Substitutions in a minibinder against the Paludibacter ribonuclease P protein

The starting design was a 64-residue minibinder that laid two helices against the protein component of ribonuclease P from Paludibacter. All structures and outcomes here came from computation, not from experiment.

Target sequence: MSNTGLSFPKKEHLTGEIRVKRLFTEGQSFLAYPLRVVFLPDEPREIPLQALFSVPKRRFKRANKRNLLKRRMREAFRLHKSSLTGVLSQKALTIDVAFTYVANEPIAFSVIERKMIEALNILKEKAV

Starting design: NEDQRRRLMDFIPAMLPKVARQYEEIKRKNGGDEEAIARQFAELIDQFYDNVEIFGELIPEQDQ

The predicted pose of the binder on its target:
């Protein structure tokens, strides 16, 4: 049996200048340190949750470090997103979300994972 | 590059009204507590800079 519910395919990536601009200009934010989360409900789409992940260059000068932290955030999201996407699909809801790493030092995957779970639960509470 | 510059020239003015509203909320909620206002404004500015960088690094999907 495929683990497609645990993947993070391209169709779940939030892309597009117009949508990302709208997300940041109209979205709501909250903090689950080291994650800053900005989200915006949208009209229903086939893919109910689309996400982008960022590690700012002003916080980490080395690309390999930024890529590592970005990969940790994406992995945590991939592992834990299914409860939220399931509820969104069931209720015909759609959310755009951005996760930004706002710590100035690398944080272990286990902590990022715990805070991602927290962030996803807050999203379910605020947007469902 | 040239596309990044164009995107930022569009994005930054679009964000300014939101940043201004958030600053006014910070002032209203803290009732003249200058230290709390300064601290929260600095956090707001950090968020703004992070968001400017994120938007500047986007790759337009339609141009691919």
């Amino acid at each position: 049996m495929s683990n497609t519910g645990l993947s993070f395919p391209k169709k779940e990536h939030l892309t597009g200048e117009i949508r990302v601009k709208r997300l940041f200009t109209e979205g709501q934010s909250f903090l689950a340190y080291p994650l800053r989360v900005v989200f915006l409900p949208d009209e229903p789409r086939e893919i109910p949750l689309q996400a982008l992940f960022s590690v700012p260059k002003r916080r980490f000068k080395r690309a390999n470090k930024r890529n590592l932290l970005k990969r940790r955030m994406r992995e945590a999201f991939r592992l834990h997103k299914s409860s939220l996407t399931g509820v969104l699909s069931q209720k015909a809801l759609t959310i755009d979300v951005a996760f930004t790493y706002v710590a100035n030092e690398p944080i272990a995957f286990s902590v990022i994972e715990r805070k991602m779970i927290e962030a996803l639960n807050i999203l379910k509470e605020k947007a469902v | 590059n040239e596309d990044q510059r164009r995107r930022l020239m569009d994005f930054i003015p679009a964000m300014l009204p939101k940043v201004a509203r958030q600053y006014e909320e910070i002032k209203r909620k803290n009732g003249g507590d200058e230290e709390a206002i300064a601290r929260q404004f600095a956090e707001l500015i950090d968020q703004f800079y992070d968001n400017v960088e994120i938007f500047g690094e986007l790759i337009p999907e339609q141009d691919q």

Binder helix 1 followed a target helix, with Arg6 and Asp10 pairing with target Glu17 and Lys21, and Phe11 and Met15 resting on target Phe24. Helix 2 set Ile54, Phe55 and Leu58 around target Val20 and Phe24, while Asp46, Asp50, Glu53 and Glu57 faced a basic loop formed by target Lys57, Arg58 and Arg59. Each variant was built on and compared with the incumbent, the best design so far.

1. A14L/D46E/D50E/E57V changed an alanine that grazed target Lys21 and Thr25, plus three acids salt-bridged to the basic loop. It was predicted to be very harmful, and no reliable pose emerged. Lengthening two acids and removing a third may have spoiled the charge pairing, although the larger residue at 14 could also have interfered.

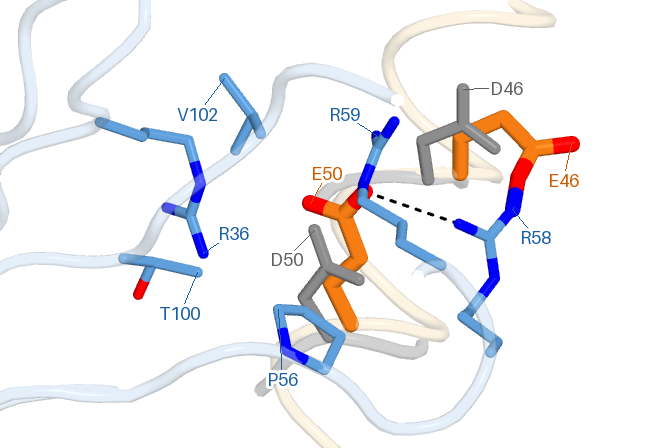
D46E and D50E near target Arg36, Pro56, Arg58 and Arg59, with old side chains gray, new ones orange and target residues blue. In every panel, a dashed line is a polar contact in that particular model; only those that persist from model to model count as bonds in the text.

2. In R7Y/F55W/L58M, the original residues lay against the target helix: Arg7 on its Glu17, Leu58 on its Val20, and Phe55 on both and on its Lys21. The prediction was strongly harmful. Tyr7 hydrogen-bonded to target Glu17 and Met58 reached target Thr15, but Trp55 missed target Val20, and binder Asp10 and Glu57 lost their salt bridges. The bulkier rings perhaps fitted this surface poorly.

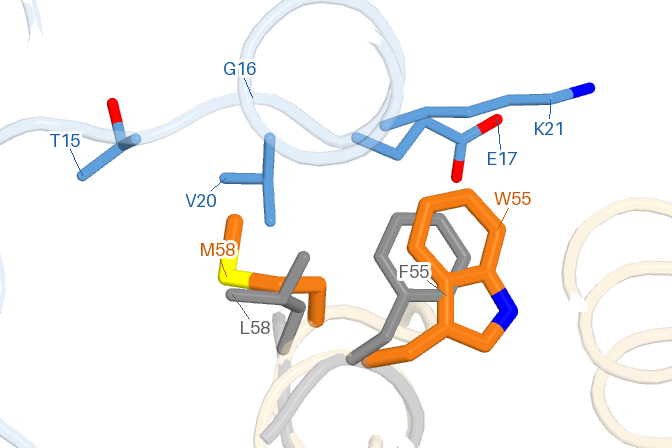
F55W and L58M beside target Thr15, Glu17, Val20 and Lys21.

3. K18F/Q47M/L58Q/Q62L came next. Lys18 had hydrogen-bonded to the backbone of target Phe24 and Gly27, Gln47 had touched target Arg36, Leu58 had touched target Val20, and Gln62 had no regular partner. This variant was predicted to be helpful and became the incumbent. In a shifted pose, Phe18 lay across target Phe24, Thr25, Gly27 and Val38, Met47 added target Val38 and Thr100, and Gln58 bonded to the backbone of target Gly16, while Leu62 stayed free. Phe18 and Met47 plausibly extended the nonpolar interface onto the target's strands, though no substitution was tested alone.

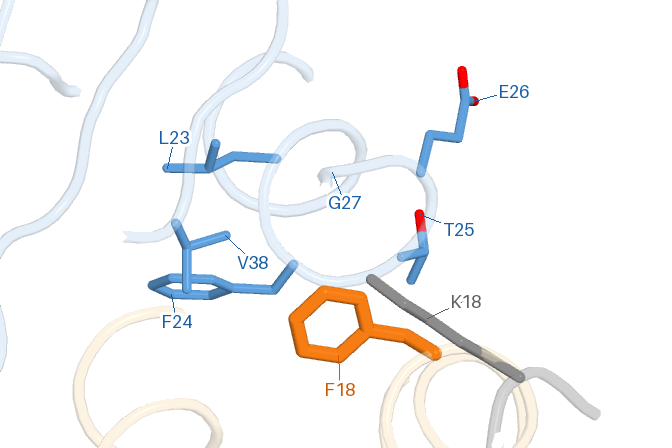
K18F among target Phe24, Thr25, Gly27 and Val38.

4. F18L/R21V/D46E/Y49Q replaced the new ring, an arginine bonded to the backbone of target Thr25 and Gly27, and two residues contacting target Arg58. It was predicted to be very harmful. The pose moved, Leu18 kept only target Thr25, and Val21 made no lasting contact, while Glu46 and Gln49 still met the loop. A looser hold by helix 1 was the likeliest cause.

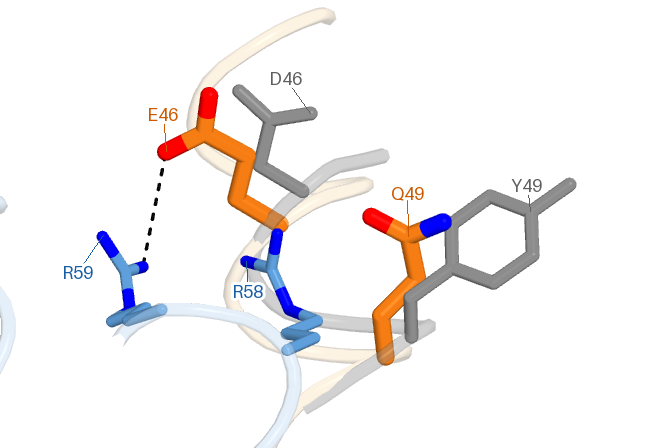
D46E and Y49Q by target Arg58 and Arg59, with the old binder overlaid on the new pose.

5. Before R7P/A42H/Q58M, Arg7 paired with target Glu17, Ala42 skimmed target Arg59, and Gln58 bonded to target Gly16. The computed effect was harmful. Pro7 still touched target Glu17 without the salt bridge, His42 had no partner, and Met58 met only target Val20. Proline lacks a backbone amide hydrogen and may have disturbed helix 1, where Phe18 also lost contacts.

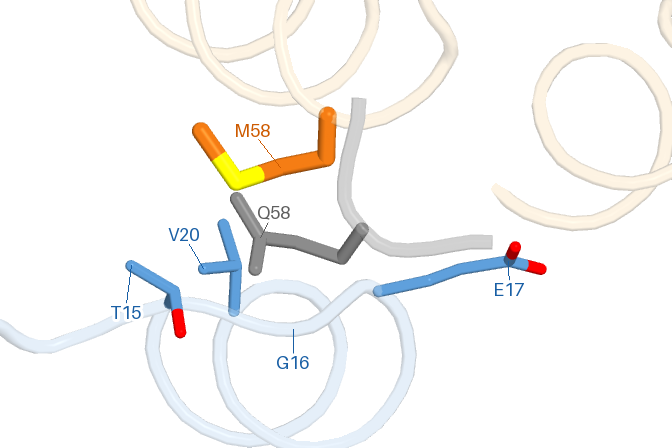
Q58M next to target Gly16, Glu17 and Val20.

6. F18Y/D46E/N51T altered two residues resting on target Phe24 and the aspartate paired with target Arg58 and Arg59. Modelling rated it very harmful. Glu46 and Thr51 kept those partners, but Tyr18 left target Phe24, Gly27 and Val38 and hydrogen-bonded to target Ser29. The hydroxyl's need for a polar partner may have drawn the ring out of place.

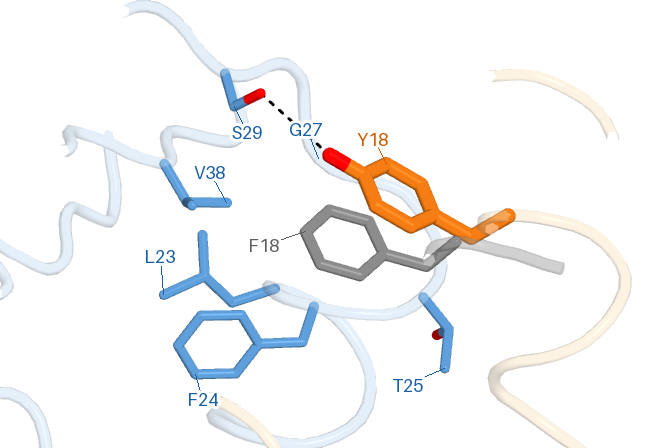
F18Y with target Phe24, Thr25, Ser29 and Val38.

7. R7K/F18L/E53L exchanged the ring over target Phe24 and Val38, along with residues salt-bridged to target Glu17 and Lys57. The variant was predicted to be highly harmful. Lys7 preserved its bridge, but Leu18 only brushed the target and Leu53 came away from the loop. Lost packing and a lost charge pair probably both counted.

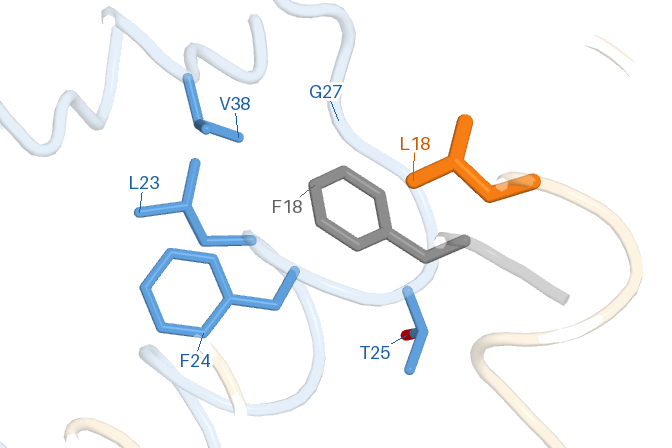
F18L facing target Phe24, Gly27 and Val38.

8. In F18K/I26M/N51K/Q58L, Phe18 and Asn51 had shared target Phe24, Ile26 had grazed target Arg36, and Gln58 had bonded to target Gly16. The predicted outcome was very harmful. The pose shifted, with Lys18 bonding to the backbone of target Gly27 but leaving target Phe24 and Val38. Lys51 stayed on target Phe24, Leu58 met target Val20, and Met26 was unengaged. Besides the missing ring, extra positive charge may have suited this basic target poorly.

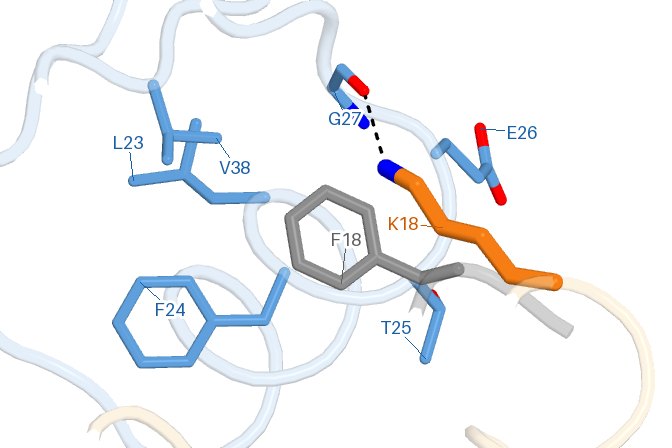
F18K near target Phe24, Thr25, Gly27 and Val38.

9. F18I/Q40T/E43K changed three residues reaching toward the target's sheet: Phe18 at its Val38, Gln40 at its Leu31 and Arg36, and Glu43 at its loop residue Val102. This was predicted to be very harmful. In an altered pose, Ile18 touched only target Thr25, and neither Thr40 nor Lys43 found a partner. Hydrophobicity alone seemed insufficient at 18, though the other losses confounded that reading.

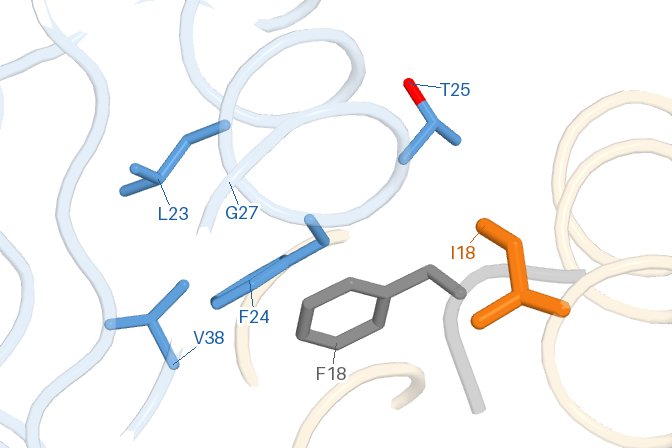
F18I alongside target Phe24, Thr25 and Val38.

10. R39E/D46G/N51H/F55M lay entirely in helix 2, where Arg39 had brushed target Arg59, Asp46 had paired with target Arg58 and Arg59, and Asn51 and Phe55 had rested on the target helix. It came out as harmful in the prediction. His51 and Met55 kept their partners, and Met55 added target Phe24, but Glu39 was free and Gly46 retained only a backbone hydrogen bond to target Arg58. Trading a paired acid for helix-weakening glycine was a plausible cost.

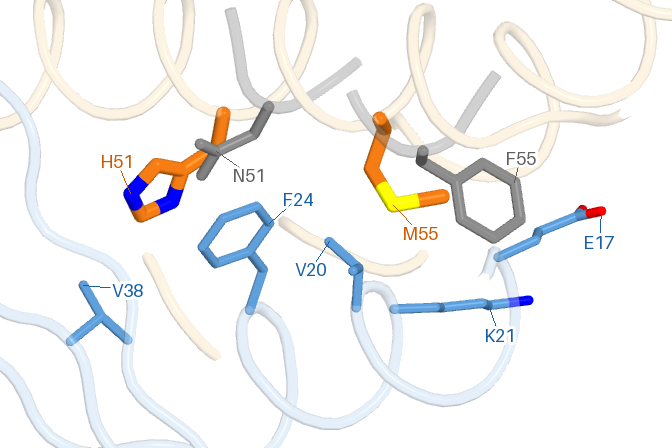
N51H and F55M against target Glu17, Val20, Lys21 and Phe24.

11. Q22D/E43R/E53D/I59K replaced a glutamine hydrogen-bonded to target Ser29 and residues contacting target Val102, Lys57 and Glu17, respectively. It was predicted to be severely harmful. The binder could not be placed with confidence, so there were no contacts to explain the result.

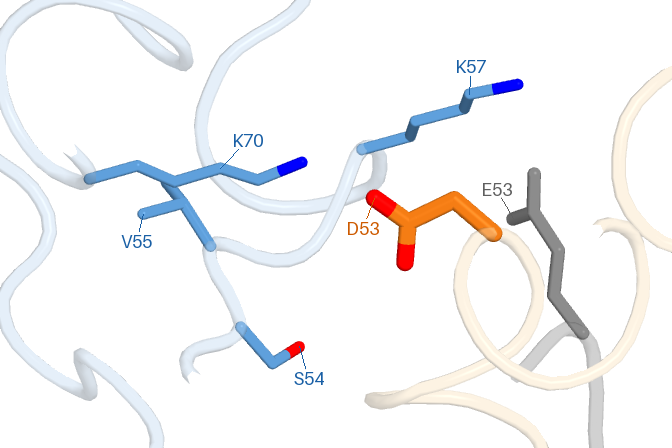
E53D near target Ser54, Val55, Lys57 and Lys70.

12. Q22K/Q58L/P60K replaced glutamines bonded to target Ser29 and Gly16, and a proline that grazed target Glu17. It was predicted to be very helpful, and all three substitutions passed into the new incumbent. Lys22 kept the bonds to target Ser29, Leu58 returned to target Val20, and Lys60 had no regular partner. Elsewhere, Phe18 added target Gln28 and Asp50 paired with target Arg36. Removing proline may have steadied the end of helix 2, but these modest contact changes did not clearly explain so large a gain.

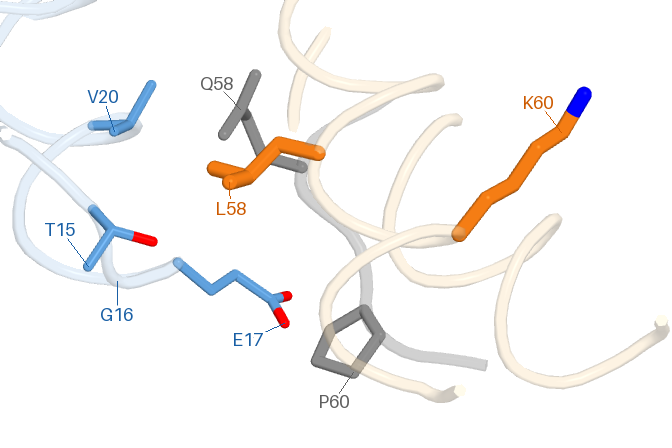
Q58L and P60K by target Gly16, Glu17 and Val20, with the old binder overlaid on the new pose.

13. With R7K/F18L/R21K, the residues exchanged were the partner of target Glu17, the ring spanning target Phe24 and Val38, and an arginine bonded to the backbone of target Glu26 and Gly27. The computed result was very harmful. Lys7 held its bridge, but Leu18 reached only target Thr25, Lys21 disengaged, and binder Lys22 lost target Ser29. This suggested that positions 18, 21 and 22 worked as one anchor.

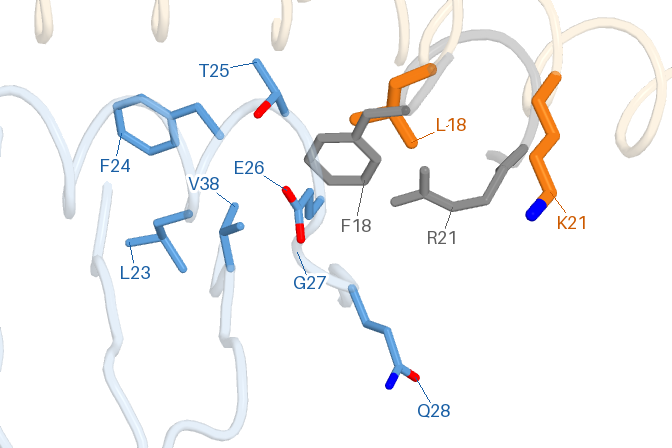
F18L and R21K with target Phe24, Thr25, Glu26, Gly27 and Val38.

14. R7V/F11L/A14K/L58V ran along the target helix, where Arg7 had paired with its Glu17, Phe11 had covered its Lys21, Phe24 and Thr25, Ala14 had skimmed its surface, and Leu58 had met its Val20. The set was predicted to be very harmful. Val58 kept its contact, but Val7 lost the bridge, Leu11 scarcely reached the target, and Lys14 sat near target Lys21. Thinner packing and charge repulsion were both likely contributors.

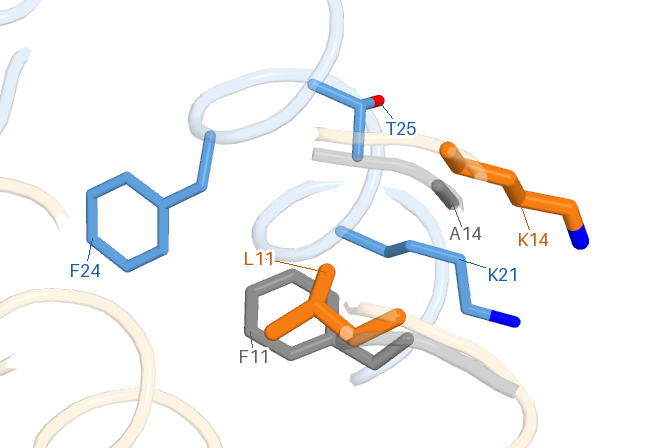
F11L and A14K opposite target Lys21, Phe24 and Thr25.

15. F18Y/N51Y/E57I changed two neighbours of target Phe24 and an acid paired with target Lys57. Its predicted effect was strongly harmful. Tyr51 gained target Val38, but Ile57 made no stable contact, and Tyr18 left target Phe24 and Val38 while bonding to the backbone of target Gly27. As in variant 6, the hydroxyl appeared to redirect the ring.

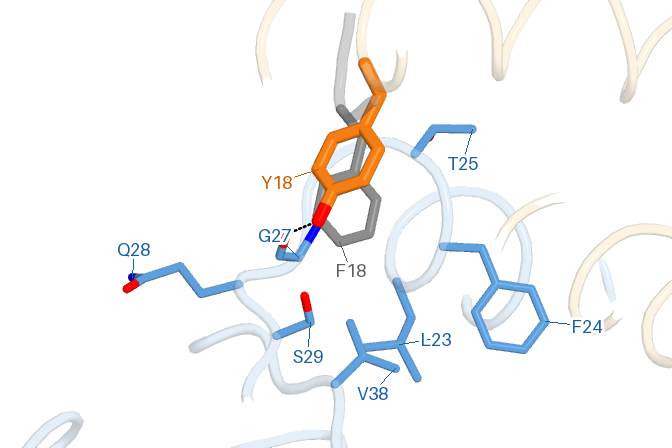
F18Y among target Phe24, Thr25, Gly27 and Val38.

16. R7L/E43S/E57D involved salt bridges to target Glu17, Arg36 and Lys57, respectively. It was predicted to be very harmful. Only Asp57 kept its bridge, and binder Phe11 and Phe18 both lost some packing. The outlying charge pairs may have helped hold those rings in position.

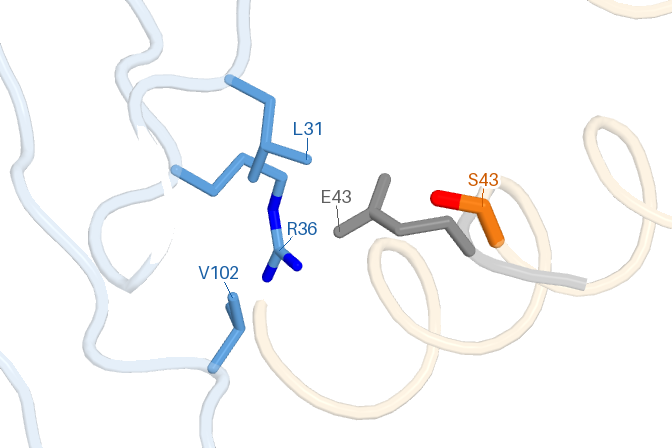
E43S near target Leu31, Arg36 and Val102.

17. In Y49K/I54T/K60E, Tyr49 had lightly touched target Arg58, Ile54 had sat on target Phe24 and Ser54, and Lys60 had been free. The prediction was harmful. Thr54 gained a hydrogen bond to target Ser54 and Glu60 remained free, while Lys49 lay close to target Arg58. Repulsion there, or added polarity beside target Phe24, may have outweighed the new bond.

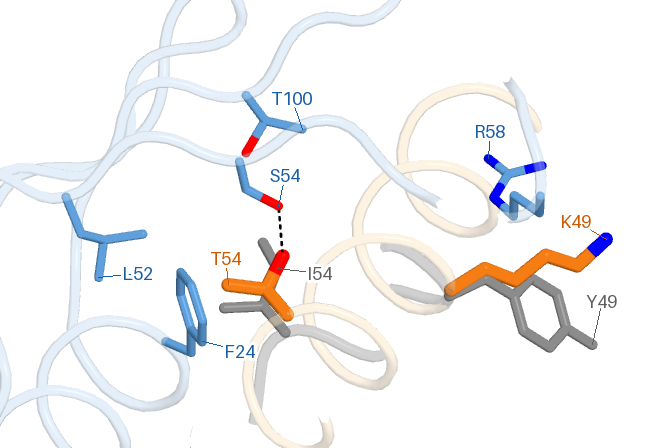
Y49K and I54T with target Phe24, Ser54 and Arg58.

18. M15R/E57Q/L62I replaced a methionine on target Phe24, the acid paired with target Lys57, and a leucine now resting on target Gly16 and Glu17. Modelling found it very harmful. Arg15 bonded to the backbone of target Phe24, but binder Phe18 lost that residue, Gln57 disengaged, and Ile62 kept only target Glu17. Arginine may have crowded the neighbouring ring, compounding the loss of the salt bridge.

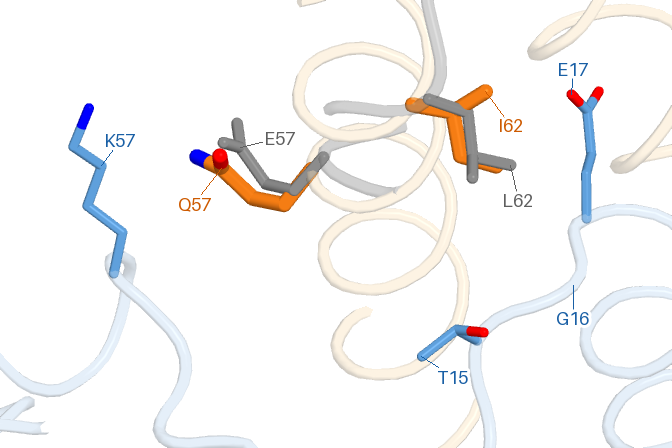
E57Q and L62I with target Gly16, Glu17 and Lys57.

19. F18L/E43A/E53D/I54T altered two residues on target Phe24, the acid paired with target Arg36, and another lying against target Pro56 and Lys57. It was predicted to be harmful. Asp53 and Thr54 added hydrogen bonds to target Arg58 and Ser54, but Ala43 hardly reached target Arg36 and Leu18 retained only target Thr25. The new bonds apparently could not offset the lost packing and salt bridge.

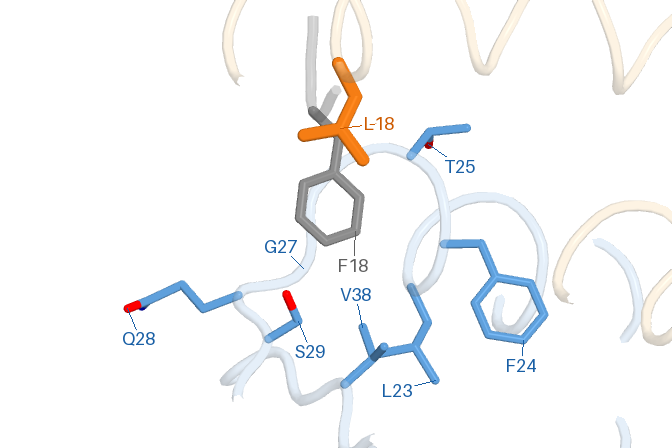
F18L beside target Phe24, Thr25, Gln28 and Val38.

The best design was variant 12, which was predicted to be far better than the start and had a confidently modelled interface. It carried K18F/Q22K/Q47M/P60K/Q62L, with position 58 back at its original leucine.

Final design: NEDQRRRLMDFIPAMLPFVARKYEEIKRKNGGDEEAIARQFAELIDMFYDNVEIFGELIKELDQ

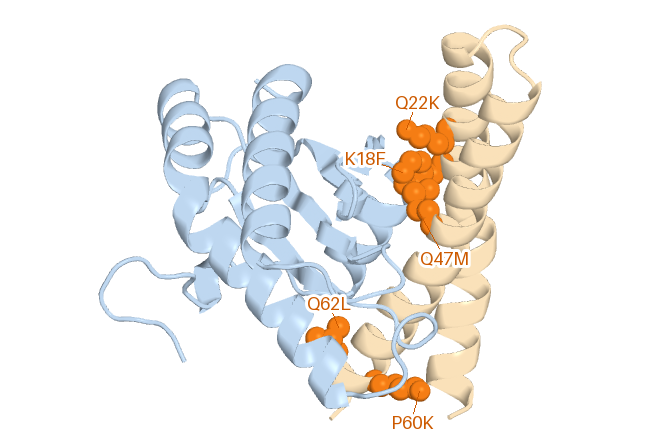
The final complex, with the target pale blue, the binder pale orange and side chains that differ from the start as orange spheres.

Because substitutions always came in groups, the lessons for single positions remained inferences. The predictions favored a nonpolar centre around target Phe24, built from binder Phe11, Met15, Phe18 and Ile54, with Phe55 and Leu58 continuing along the target helix and Met47 on its sheet. Phenylalanine at 18 had the most support, since every variant replacing it with leucine, isoleucine, tyrosine or lysine fared worse. Beside it, the predictions favored long hydrogen-bond donors, Arg21 and Lys22, reaching the backbone of target Glu26, Gly27 and Ser29.

Around that centre, the predictions favored complementary charges: binder Arg7 for target Glu17, Glu43 for target Arg36, and Asp46, Asp50, Glu53 and Glu57 for the basic loop. They disfavored variants that removed those charges, shrank the aromatic residues, placed proline in a helix, or put positive side chains at binder positions 14, 15, 43, 49 or 51. Extra hydrogen bonds repeatedly failed to compensate for lost packing or salt bridges.